# Shaping a nanobody against an HxlR-type protein

The target is a bacterial protein with an HxlR-type helix-turn-helix domain. Its site spans helices and loops, mixing methionine-rich surface with charged side chains.

Target: MLSRVGDKWSVFVIMMLGDGPKRFNELKRMINGISQRMLTLTLRGLERDGLVTRTIFPTIPPRVDYELTDLGRGLSRPVEALGKWAMEHLAQIEAARTRFDKRGEN

Starting nanobody: DVQLVESGGGLVQPGGSLRLSCAASESLAKYKIMAWYRQGPGEQRELVAVILSFGLANYADSVKGRFTISRDNAKNMVYLLMSNLRPEDTAVYYCNRVGYEPWGQGTQVTVSS

All structures and outcomes here are computed, not measured. Numbering runs sequentially along each chain, without an antibody scheme. Mutations are always in the binder and are made on the baseline, the best design so far.

## Trial 1

Problem: In CDR2, L52 touches target M15 and M16, while G55 grazes M87. Does L52→F + G55→R weaken or strengthen the predicted grip?

Solution: It weakens it greatly. No reliable pose emerges, possibly because the larger side chains crowd the loop.

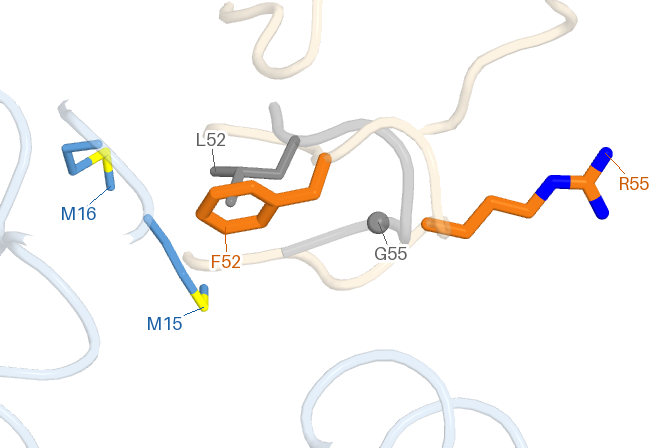
L52→F + G55→R near target M15 and M16, with old side chains gray, new ones orange and target residues blue. Each close-up shows one of several predicted models, with close polar atoms joined by dashes; some don't hold up in repeat predictions, and the text doesn't count them.

## Trial 2

Problem: In CDR1, L28 has no steady contact; I33 touches target M16, D19 and M30. Is L28→I + I33→T a weaker or stronger predicted partner?

Solution: Weaker, it appears. T33 keeps M16 and hydrogen-bonds to target D19 but loses M30. Other binder residues gain contacts, so the cause is unclear.

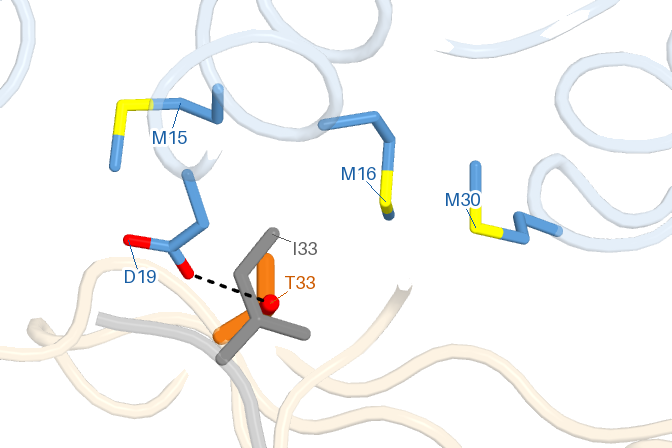
I33→T with target M16, D19 and M30.

## Trial 3

Problem: I33 meets target M16, D19 and M30; G55 skims M87. What consequence does I33→L + G55→R have for predicted binding?

Solution: It becomes much weaker, with no dependable pose. G55→R, shared with trial 1, is the suspect.

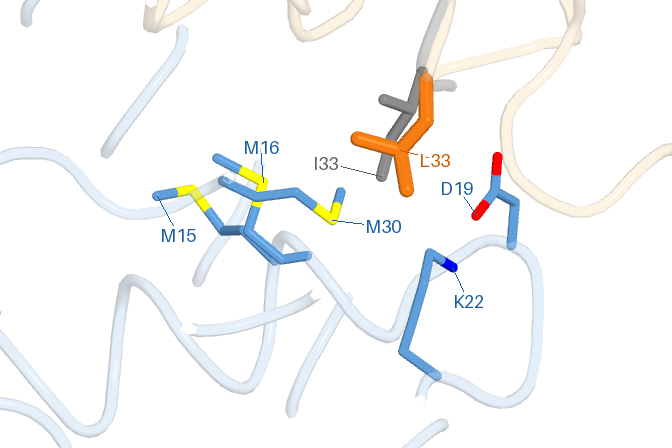
I33→L on the baseline pose, with target M16, D19 and M30.

## Trial 4

Problem: I33 touches target M16, D19 and M30; CDR2's L56 touches F12. Does I33→N + L56→W loosen or tighten the modelled grip?

Solution: Neither; it is essentially unchanged. N33 hydrogen-bonds to target M15 and D19, while W56 leaves F12 and brushes M87. New hydrogen bonds, including ones from binder S53 and V98, may offset the lost packing.

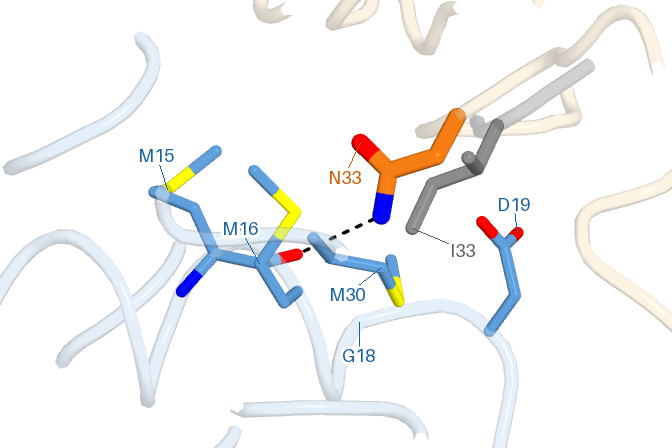
I33→N with target M15, M16 and D19.

## Trial 5

Problem: G55 grazes target M87, and L56 rests against F12. Is G55→T + L56→R a weaker or stronger predicted partner?

Solution: Far weaker, with no credible pose. The turn may need glycine's flexibility, and arginine may suit this hydrophobic patch poorly.

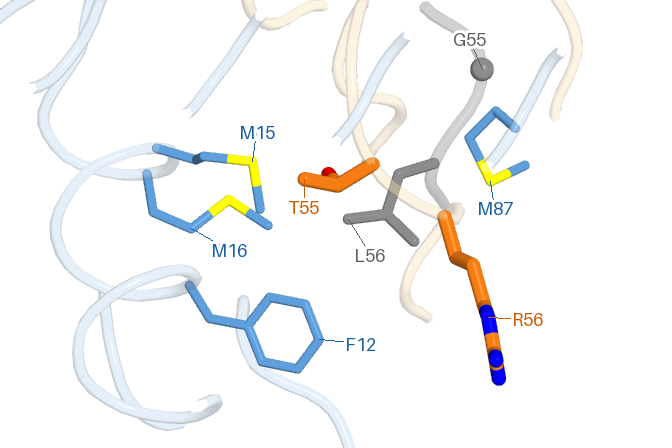
G55→T + L56→R on the baseline pose, with target F12 and M87.

## Trial 6

Problem: I33 contacts target M16, D19 and M30; CDR3's G99 has no steady partner. What does I33→L + G99→S do to predicted binding?

Solution: It becomes stronger, and both mutations enter the baseline. L33 keeps M16 and makes a backbone hydrogen bond to target D19. S99 hydrogen-bonds to target E26, a plausible gain, though not isolated. Leucine's acceptance here further implicates G55→R in trial 3.

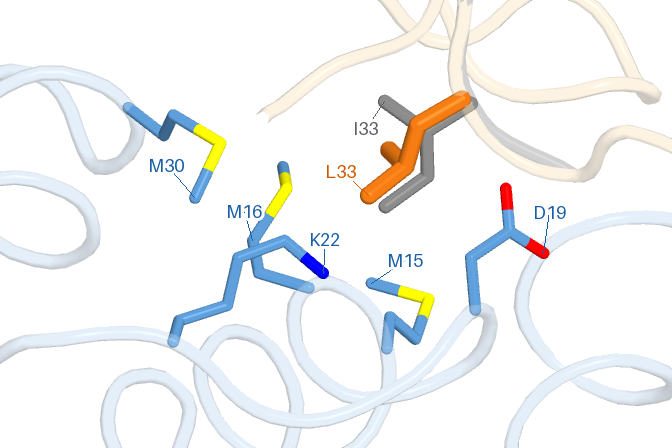
I33→L with target M16, D19 and M30.

## Trial 7

Problem: In CDR2, F54 touches target M15, E80, G83, K84 and M87; Y59 brushes N32. Does F54→I + Y59→T weaken or strengthen the computed grip?

Solution: Neither, essentially. I54 retains only G83 and K84, and T59 still brushes N32. The ring's extra contacts seem dispensable here.

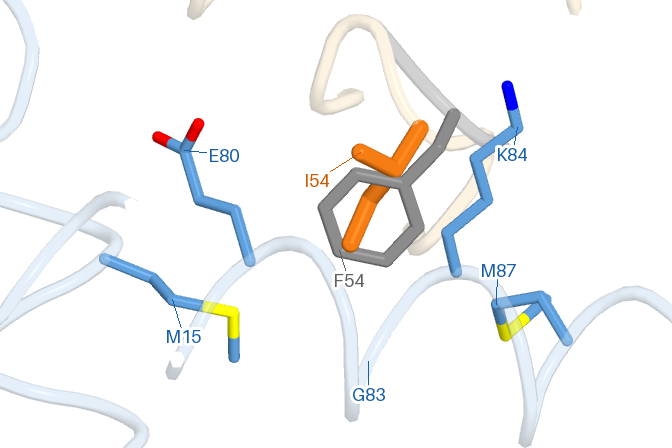
F54→I with target M15, G83, K84 and M87.

## Trial 8

Problem: L52 lies against target M15, and G55 skims M87. Is L52→N + G55→K a weaker or stronger predicted partner?

Solution: Much weaker, without a trustworthy pose. A polar amide beside methionine may be unfavorable, and G55 is again replaced.

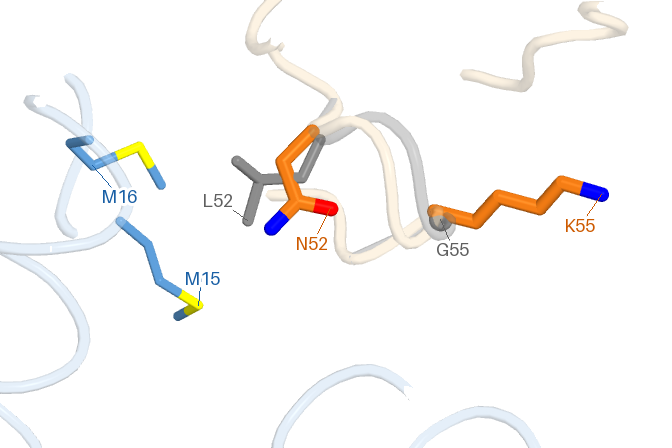
L52→N + G55→K on the baseline pose, with target M15 and M16.

## Trial 9

Problem: CDR1's K32 touches target G18, hydrogen-bonds to D19 and forms a salt bridge with E80; L56 touches F12 and M87. How does K32→L + L56→W affect predicted binding?

Solution: It becomes far weaker. L32 keeps only G18, while W56 touches F12, G83 and M87. Since trial 4 tolerated W56, losing lysine's charge pairing is the likelier cause.

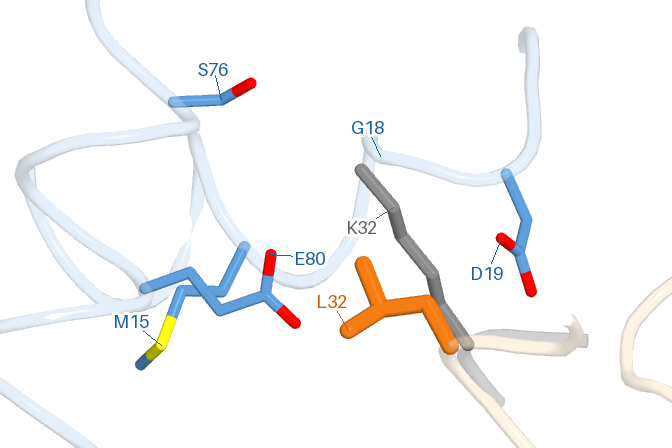
K32→L with target G18, D19 and E80.

## Trial 10

Problem: L52 meets target M15; L56 meets F12 and M87. Does L52→I + L56→G loosen or tighten the predicted grip?

Solution: It loosens it sharply, leaving no reliable pose. Glycine removes a hydrophobic side chain, and isoleucine's branching may fit differently.

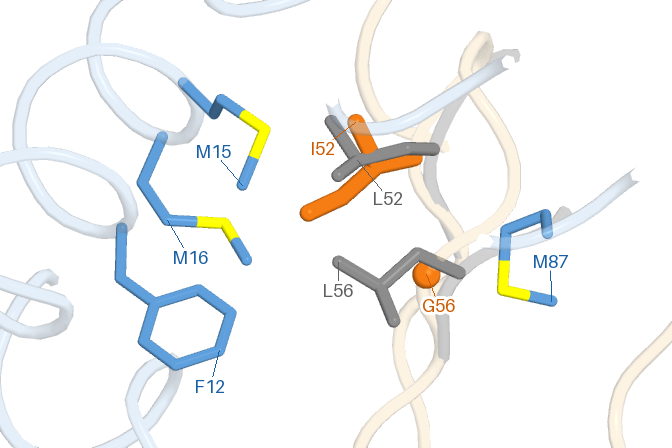
L52→I + L56→G on the baseline pose, with target F12, M15 and M87.

## Trial 11

Problem: K32 engages target G18, D19 and E80; L33 contacts M16 and D19. Is K32→L + L33→F a weaker or stronger predicted partner?

Solution: Far weaker, and the pose is uncertain. Leucine cannot form the salt bridge, and phenylalanine may be too bulky.

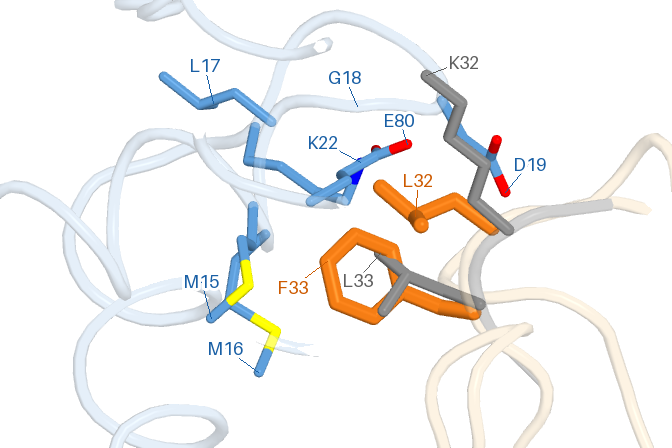
K32→L + L33→F on the baseline pose, with target M16, D19 and E80.

## Trial 12

Problem: Neither CDR1's A29 nor CDR2's S53 steadily touches the target. What consequence does A29→S + S53→W have for predicted binding?

Solution: It becomes stronger, and both mutations join the baseline. S29 makes no steady contact, but W53 hydrogen-bonds to target E80 and rests against K84. Tryptophan offers both an NH donor and a broad face, making it the likelier contributor.

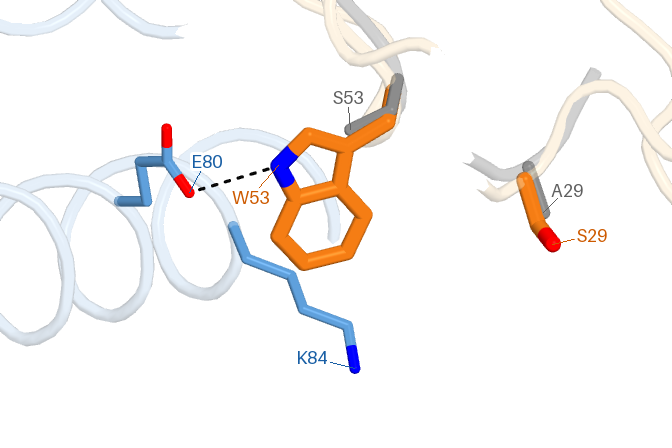
A29→S + S53→W with target E80 and K84.

## Trial 13

Problem: L33 now touches target M16, D19 and M30; S99 hydrogen-bonds to E26. Does L33→F + S99→G weaken or strengthen the modelled grip?

Solution: It weakens it greatly, with no dependable pose. Earlier baselines managed with G99, so the ring at 33 is the main suspect.

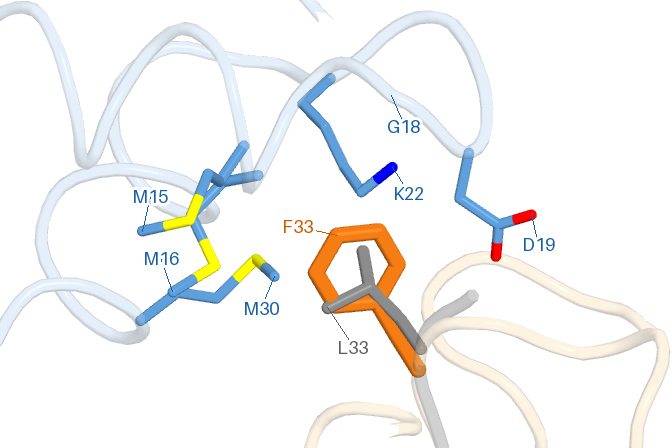
L33→F with target M16, D19 and M30.

## Trial 14

Problem: L33 contacts target M16, D19 and M30; L56 contacts F12, M15 and M87. Is L33→I + L56→V a weaker or stronger predicted partner?

Solution: Much weaker, it appears. I33 preserves leucine's contacts, but V56 reaches only M87, and W53 loses its hydrogen bond to target E80. Valine may be too short to seat the loop.

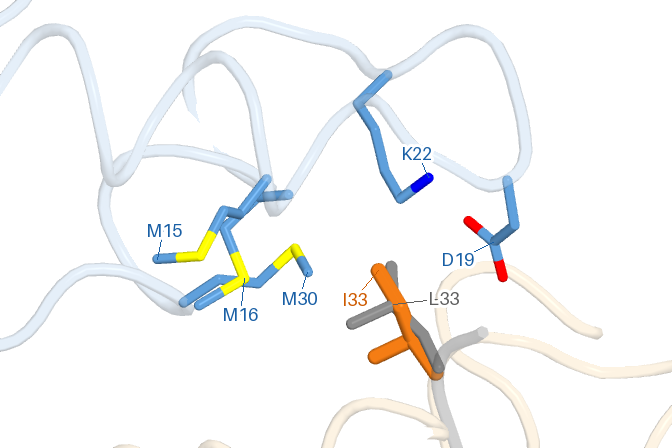
L33→I with target M16, D19 and M30.

## Trial 15

Problem: L33 touches target M16, D19 and M30; CDR2's N58 touches M30 and hydrogen-bonds to its backbone. What does L33→I + N58→Q do to predicted binding?

Solution: It becomes stronger, and both mutations are kept. I33 retains the packing but not the backbone hydrogen bond to D19. Q58 touches target F12, M30 and N32, and both it and binder Y59 hydrogen-bond to N32. Glutamine's extra reach probably helps, and I33's acceptance points to V56 in trial 14.

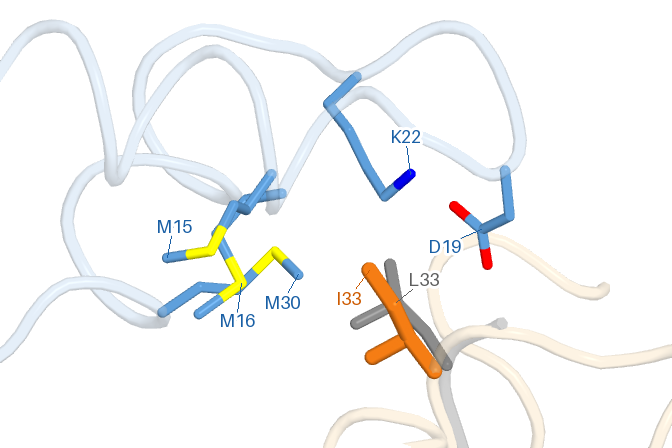
L33→I with target M16, D19 and M30.

## Trial 16

Problem: I33 meets target M16, D19 and M30; Q58 meets F12, M30 and N32. Does I33→P + Q58→R loosen or tighten the predicted grip?

Solution: It loosens it sharply, with no credible pose. Proline may distort CDR1, or arginine may not fit glutamine's place.

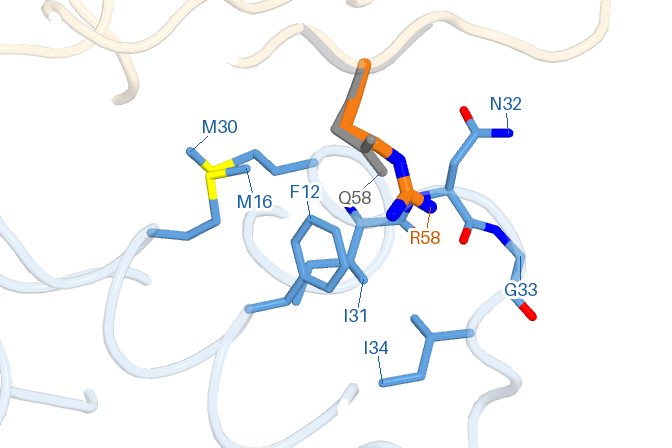
Q58→R on the baseline pose, with target F12, M30 and N32.

## Trial 17

Problem: I33 touches target M16, D19 and M30; CDR2's V50 also touches M30. Is I33→W + V50→W a weaker or stronger predicted partner?

Solution: Far weaker. W33 hydrogen-bonds to target M15 and D19, and W50 to M30. However, binder L47 loses R29 and M30, and L52 loses M16, suggesting that the rings displace neighboring packing.

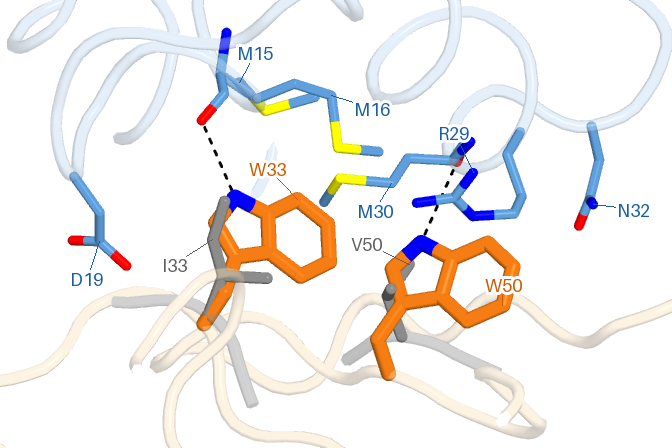
I33→W + V50→W with target M15, M16, R29 and M30.

## What this target wants

The best design, from trial 15, carries A29→S + S53→W + N58→Q + G99→S. It has a confidently modelled interface and is predicted to bind far better than the start.

Final nanobody: DVQLVESGGGLVQPGGSLRLSCAASESLSKYKIMAWYRQGPGEQRELVAVILWFGLAQYADSVKGRFTISRDNAKNMVYLLMSNLRPEDTAVYYCNRVSYEPWGQGTQVTVSS

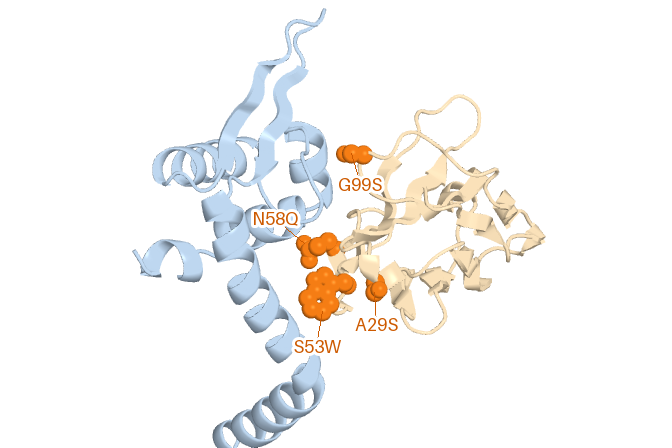
The final complex, target pale blue and binder pale orange, with side chains that differ from the start as orange spheres.

The predictions favor medium-sized hydrophobic side chains at binder positions 33, 52 and 56, covering target F12, M15, M16, M30 and M87, supported by binder L47, V50 and V98. Position 54 accepts phenylalanine or isoleucine. Around this core, they favor matched polar partners: binder K32 and W53 for target E80, S99 for E26, and Q58 for the backbone of N32.

They disfavor replacing G55 or K32, placing aromatics or proline at 33, and shortening or charging 56. Because the mutations came in pairs, these single-position preferences remain inferences.